# A nanobody against a DUF3168 protein

The starting design is a nanobody whose CDR3 runs along one edge of its target, a DUF3168 domain-containing protein from Sphingomonadaceae. All structures and binding effects here are computed, not measured.

Target sequence: MARARHREIRRAALAELKADAPLLAIIPADSIFPQTVPANPAWPLVKTGVLSAVTPVRGACINGAESIFAVHGFTSGVRQGSQLIETAEDHASRIGDAIAVALDGKRLPLEGGGTVRIRWTGAQLLQDAQEAGGYHTVQNFRVRHLS

Starting nanobody, numbered sequentially along the chain: QVQLVESGGGLVQAGGSLRLSCAASGNIADRNFRGWYRQTPGSQRELVATILILRSTGAGNTNYVDSVKGRFTISGDNAKNTVYLQMSSLKPEDTAVYYCNLRNLGPRGEPSEEYWGQGTQVTVSS

Computed backbone of the complex, before any changes:
């Protein structure tokens, strides 16, 4: 019977983000979180979203699933002293691009065997509704495993 | 403001070692993210290594680019507000200007604060 394997996929994606050197040049690994983020976290940060929209993938000797998955980034920009040297919008764009590059086209081993394939499917860039001057990037992926 | 002073660069033969230091002074946040970057003429700066420093509890996680894993080690000394890059088994392709970077991580909704050193030259002869 096909299974979504969301726990394994989420853990594999999180580990990949926490090991991606270009992303880690922007965001410390300790600021990359699963869905649940600690209270009063430092910014900028990255968090994984939920996996959803499970679709079975079936065929001869194939009993897998496909899901959608988002990764979120938050920032209010970068300053040096009193000078804003990178706007929140620009900084969120860089974070988003790094997230996309980190996961797009990856084939990651799953704890229970096999691999998951990850494909970037789009992005949004939003002003943060709750933090004045903050920006929120959303990077969307489709994830597929064959068993 | 934060000031960063790099030291320890120089000329060394392939296979040799150098230790770079980056002393920080000024208003350093409890959570500060430190890094070493390097740059050759005509290229963008590239990451070499990072370390998260928690002033209250000590150094946190480190990260390295693949090309230096096993050869370079980043470390911190909270008492001196200094991070180090121990470079071993140096290769000619490690020749670059090395820059240290410090980012004060702000609370949610606040900009982070970034500073760079002026750079120190590392030259590895074949």
């Amino acid at each position: 019977m096909a299974r979504a394997r969301h726990r394994e996929i989420r853990r594999a994606a999180l580990a990949e983000l926490k090991a991606d050197a270009p992303l880690l040049a922007i965001i410390p690994a300790d600021s990359i979180f699963p869905q649940t983020v600690p209270a009063n976290p430092a910014w900028p940060l990255v968090k994984t979203g939920v996996l959803s929209a499970v679709t079975p993938v079936r065929g001869a000797c194939i009993n897998g699933a496909e899901s959608i998955f988002a990764v979120h980034g938050f920032t209010s920009g970068v300053r040096q002293g009193s000078q804003l040297i990178e706007t929140a919008e620009d900084h969120a764009s860089r974070i988003g691009d790094a997230i996309a590059v980190a996961l797009d086209g990856k084939r990651l081993p799953l704890e229970g065997g096999g691999t998951v394939r990850i494909r970037w499917t789009g992005a949004q860039l939003l002003q943060d509704a709750q933090e004045a001057g903050g920006y929120h990037t959303v990077q969307n992926f489709r994830v597929r495993h064959l068993s | 403001q934060v000031q960063l002073v790099e030291s320890g660069g120089g000329l060394v033969q392939a296979g040799g070692s150098l230790r770079l230091s980056c002393a920080a002074s000024g208003n350093i946040a409890d959570r500060n993210f430190r890094g070493w970057y390097r740059q050759t003429p005509g290229s963008q700066r590239e990451l070499v290594a990072t370390i998260l420093i928690l002033r209250s509890t000590g150094a946190g996680n480190t990260n390295y680019v693949d090309s230096v894993k096993g050869r370079f080690t980043i470390s911190g000394d909270n008492a001196k507000n200094t991070v180090y890059l121990q470079m071993s088994s140096l290769k000619p392709e490690d020749t670059a200007v090395y820059y240290c970077n410090l980012r004060n991580l702000g609370p949610r909704g606040e900009p982070s604060e970034e500073y760079w050193g002026q750079g120190t030259q590392v030259t590895v002869s074949s």

The binder's S112 and E114 pair backbone to backbone with the target's G77 and R79, while binder E113 forms a salt bridge with R79. Earlier in CDR3, the chain passes target P41 and W43. CDR1, CDR2 and the framework meet a helix end and loop spanning target L24 to D30.

Each mutant is compared with the parent sequence, the best design up to that point.

## The helix end and the CDR3 contacts

Binder F33 rests against target P28, and binder R103 hydrogen-bonds to the backbone of target A25 and I26. Is F33I+R103H expected to increase affinity?

No, a large decrease is expected, and no reliable pose emerges. Histidine may be too short to reach the backbone carbonyls at the helix end, but the loss of the F33 ring could also be responsible.

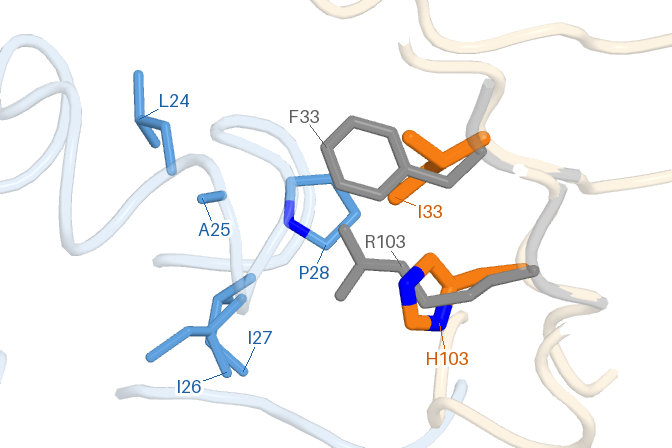
F33I+R103H overlaid on the parent pose near target L24 to P28, with old side chains gray, new ones orange and target residues blue. Here and below, any dashes link polar atoms that lie close in one sampled model; the discussion ignores those that don't recur across predictions.

Besides R103 at the helix end, the binder has S112, whose backbone pairs with target G77 and R79. Is predicted binding better after R103L+S112E?

It is far worse, with no dependable placement on the target. Leucine cannot supply arginine's side-chain hydrogen bonds. Both mutants lacking R103 fare badly, which suggests that it matters, although neither changes it alone.

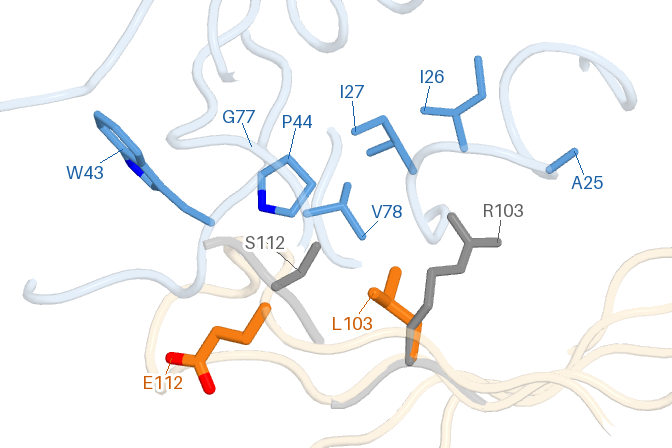
R103L+S112E overlaid on the parent pose near target A25, I26, G77 and V78.

Binder L52 touches target D30, and the backbone of binder G109 hydrogen-bonds to target S76. Is L52M+G109W predicted to bind more strongly?

No, it appears to bind much more weakly, and its pose is uncertain. Leucine to methionine is a mild exchange, so crowding by tryptophan is the likelier cause, though the pair leaves this open.

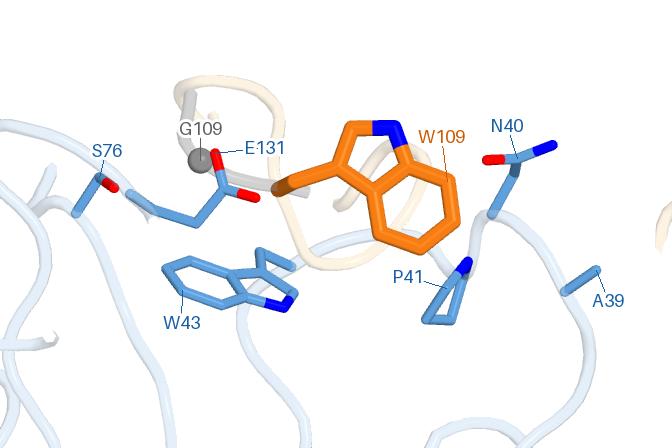
G109W overlaid on the parent pose near target P41, W43, S76 and E131.

Binder L105 only grazes target P28, S31, A42 and W43, while binder E110 brushes W43 and S76. Is the computed effect of L105A+E110K on affinity positive, negative or null?

Positive, and this mutant becomes the parent sequence. Both new residues remain at the margin. Elsewhere, binder Q1 gains contact with target G81 and binder N61 settles against D30, while binder P111 loses contact with V78. These shifts neither clearly explain the gain nor show which mutation earns it.

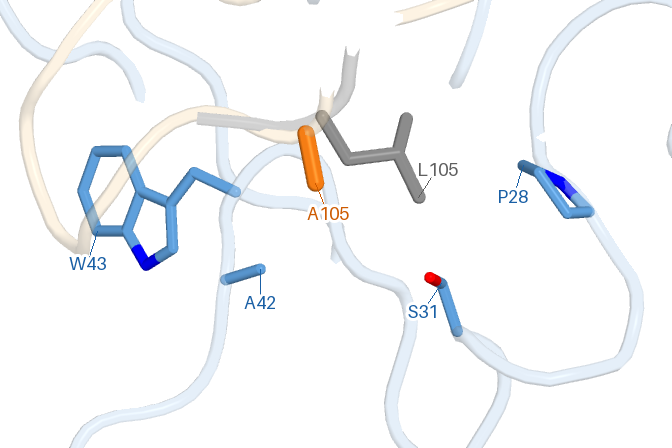
L105A beside target P28, S31, A42 and W43.

The backbone of binder E114 pairs with target R79. Suppose you are deciding whether to order E114P: is it predicted to bind better or worse than the parent sequence?

Much worse, and the complex cannot be modelled with confidence. Proline has no backbone NH and restricts the chain's shape, so it probably disrupts the strand pairing.

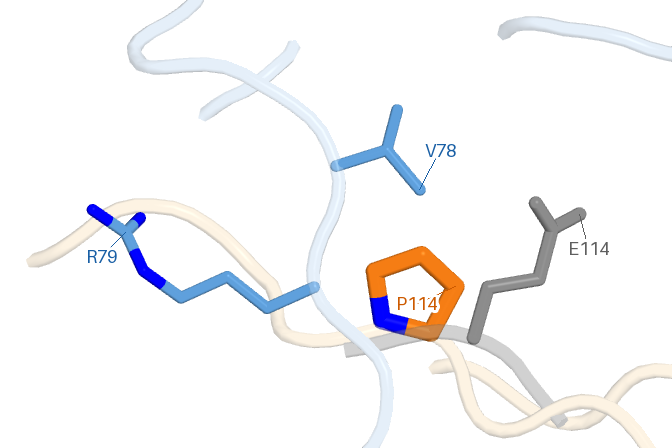
E114P beside target V78 and R79.

## CDR1 and the middle of CDR3

In the parent sequence, binder R31 hydrogen-bonds to the backbone of target D30. Should R31V be expected to raise affinity?

No, a steep fall is expected. Valine makes no lasting target contact, and binder F33 and N61 both lose their hold on D30. New contacts, including binder L52 with target P28 and the backbone of binder R55 with D30, do not compensate. The arginine may help organize this whole patch.

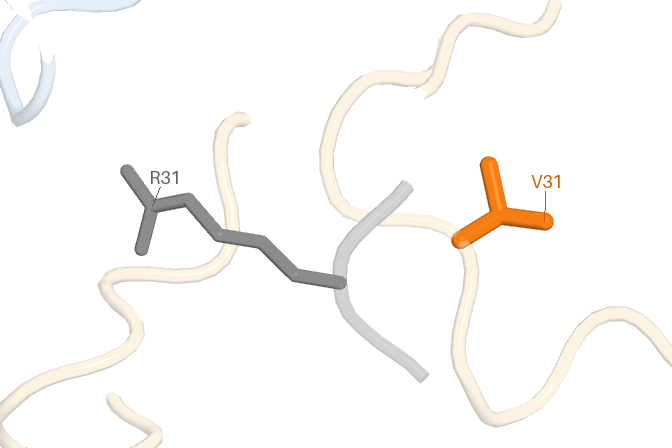
R31V, with the parent binder overlaid on the mutant's pose and no target residue near enough to draw.

Binder G109 meets target S76 through its backbone. Does G109M improve modelled binding?

No, it makes it far worse, leaving no trustworthy pose. This time the position changes alone. With the earlier tryptophan mutant, that suggests the loop needs glycine's small size or its backbone freedom.

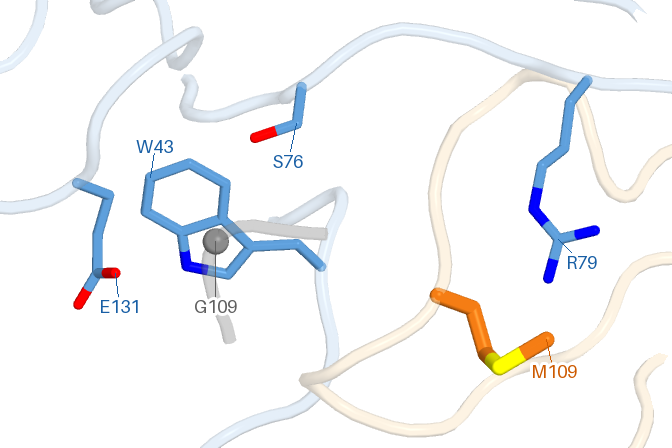
G109M overlaid on the parent pose near target W43, S76, R79 and E131.

Binder R31, which bonds to the backbone of target D30, can also be replaced by another positively charged residue. Is R31K predicted to bind more tightly?

No, it appears weaker, though the drop is smaller than with valine. Lysine has no stable target contact either. Binder E114 gains contact with target V78, but binder F33 leaves D30, and binder Y37 and L47 lose their contacts with target A25. Charge alone seems insufficient, and arginine's broad hydrogen-bonding group is probably what counts.

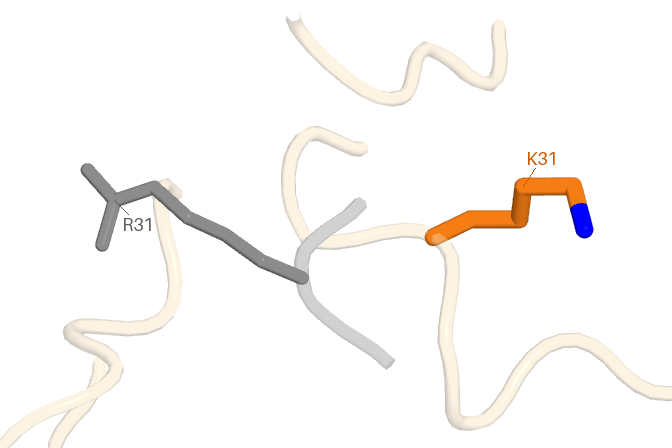
R31K, with the parent binder overlaid on the mutant's pose and no target residue near enough to draw.

Binder P107 makes only glancing contact with target P41 and W43. Is the predicted effect of P107Y positive, negative or null?

Positive, so Y107 joins the parent sequence. It lies against target P41 and A42, and its backbone hydrogen-bonds to S76. Neighbouring binder R108 switches its salt bridge from target E131 to D128 and contacts Q130. The gain could come from the new ring or from freeing the backbone of proline.

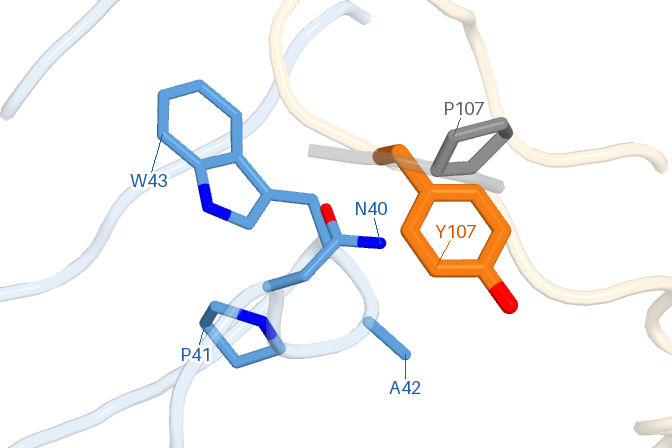
P107Y beside target N40, P41, A42 and W43.

## CDR3 along the target's strand and loops

Binder S112 pairs with target G77 and R79, while the backbone of binder E114 bonds to R79 and Q80. If you ordered S112N+E114F, would you expect better or worse binding?

Worse; predicted binding drops. N112 adds contact with target P44 and F114 with V78, and the pairing with G77 and R79 survives, but the bond to Q80 is gone. The larger side chains may strain the fit, though neither can be blamed individually.

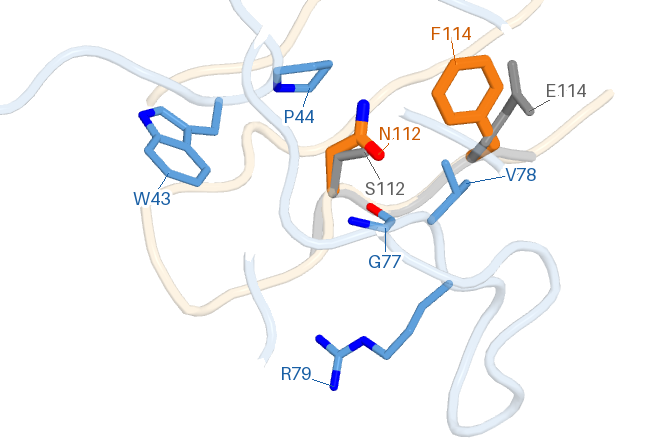
S112N+E114F beside target W43, P44, G77, V78 and R79.

Binder Y107 covers target P41 and A42 and bonds to S76 through its backbone. Is Y107G expected to increase affinity?

No, little change is expected, and the parent sequence keeps Y107. Glycine gives up the contacts with P41 and A42 but retains the bond to S76. The earlier gain therefore probably owes more to removing proline than to adding a ring.

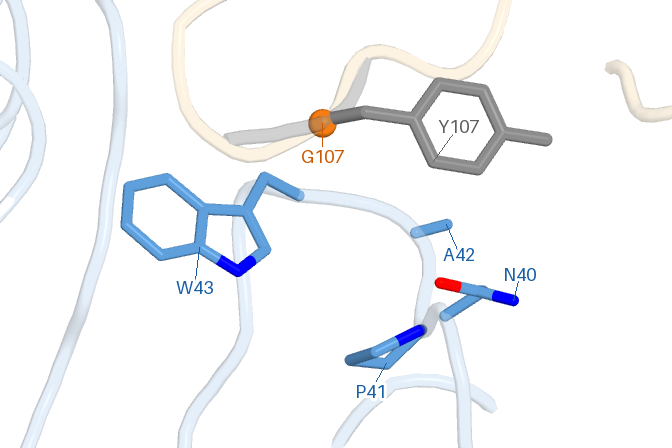
Y107G beside target N40, P41, A42 and W43.

Binder Y115 leans on target Q80 and hydrogen-bonds to the backbone of G81. Is computed binding better after Y115G, or not?

It is much worse, and no convincing pose is found. Glycine removes both the ring and its hydroxyl, and may also loosen the end of the paired strand.

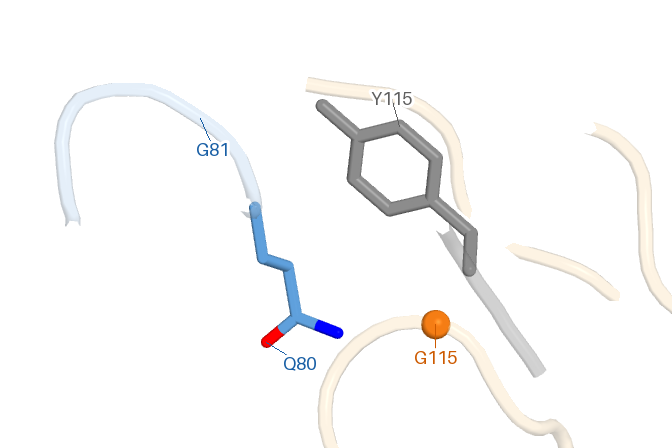
Y115G overlaid on the parent pose near target Q80 and G81.

Binder P111 nestles among target S76, G77, V78, R79 and L84. Is P111D predicted to bind more strongly?

No, it appears to bind more weakly. Aspartate forms a salt bridge with R79 but loses contact with S76, V78 and L84. Binder K110 also ends up near the like-charged R79, and binder E114 loses its bond to Q80. Proline's snug, nonpolar fit seems worth more than the added charge pair.

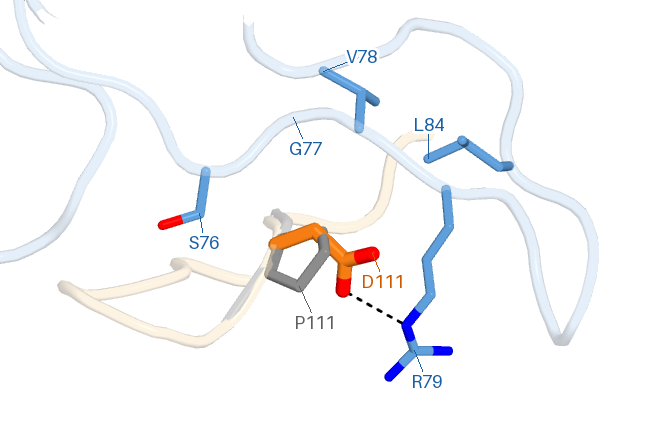
P111D beside target S76, G77, V78, R79 and L84.

## CDR1 at the target's P28 loop

Binder F33 sits against target P28. Does F33Y have a positive, negative or null effect on predicted affinity?

Positive, and the mutation is carried forward. The ring stays on P28, and the residue now hydrogen-bonds to target S31. The added hydroxyl probably supplies a polar contact at no cost in packing.

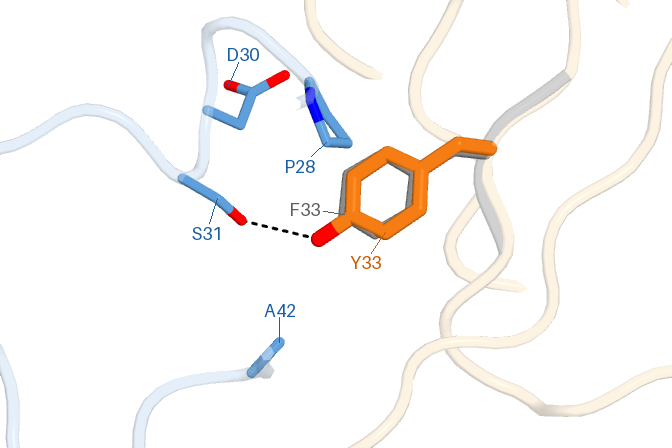
F33Y beside target P28, D30, S31 and A42.

Binder Y33 now engages target P28 and S31. Before ordering Y33H, should you expect it to bind better or worse than the parent sequence?

Neither; the prediction is about the same, so Y33 stays. Histidine keeps the P28 contact and hydrogen-bonds to target D30 instead, while binder N61 loses its contacts with D30. Either polar ring appears to suit the site.

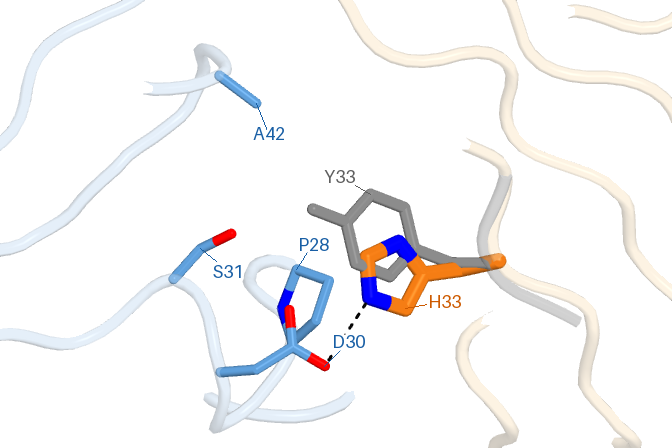
Y33H beside target P28, D30, S31 and A42.

## The whole interface

The best design carries F33Y+L105A+P107Y+E110K. It is predicted to bind far better than the starting nanobody, with a confidently modelled interface.

Final sequence: QVQLVESGGGLVQAGGSLRLSCAASGNIADRNYRGWYRQTPGSQRELVATILILRSTGAGNTNYVDSVKGRFTISGDNAKNTVYLQMSSLKPEDTAVYYCNLRNAGYRGKPSEEYWGQGTQVTVSS

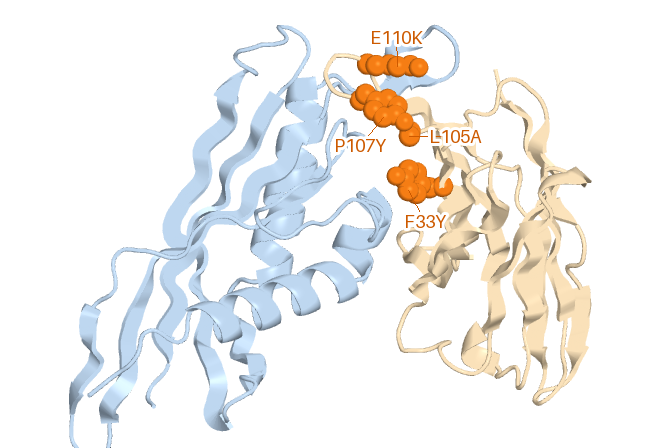
The final complex, with the target pale blue, the binder pale orange and the side chains that differ from the start as orange spheres.

Along the target's G77 to G81 stretch, the predictions favor intact backbone pairing through binder 112 and 114, flanked by P111 against the nonpolar V78 and L84 and by Y115 against Q80 and G81. Near target S76, they favor glycine at binder 109 and a residue such as tyrosine or glycine at 107. A105 and K110 are favored as a pair.

At the target's A25 to S31 patch, they favor a ring that can hydrogen-bond at binder 33 and arginine at 31. Arginine probably belongs at 103 too, though it is only ever changed alongside another residue.

The predictions argue against proline at binder 107 or 114, bulk at 109, enlarging 112 and 114 together, stripping the side chain from 115, and trading the close fit of P111 for a salt bridge.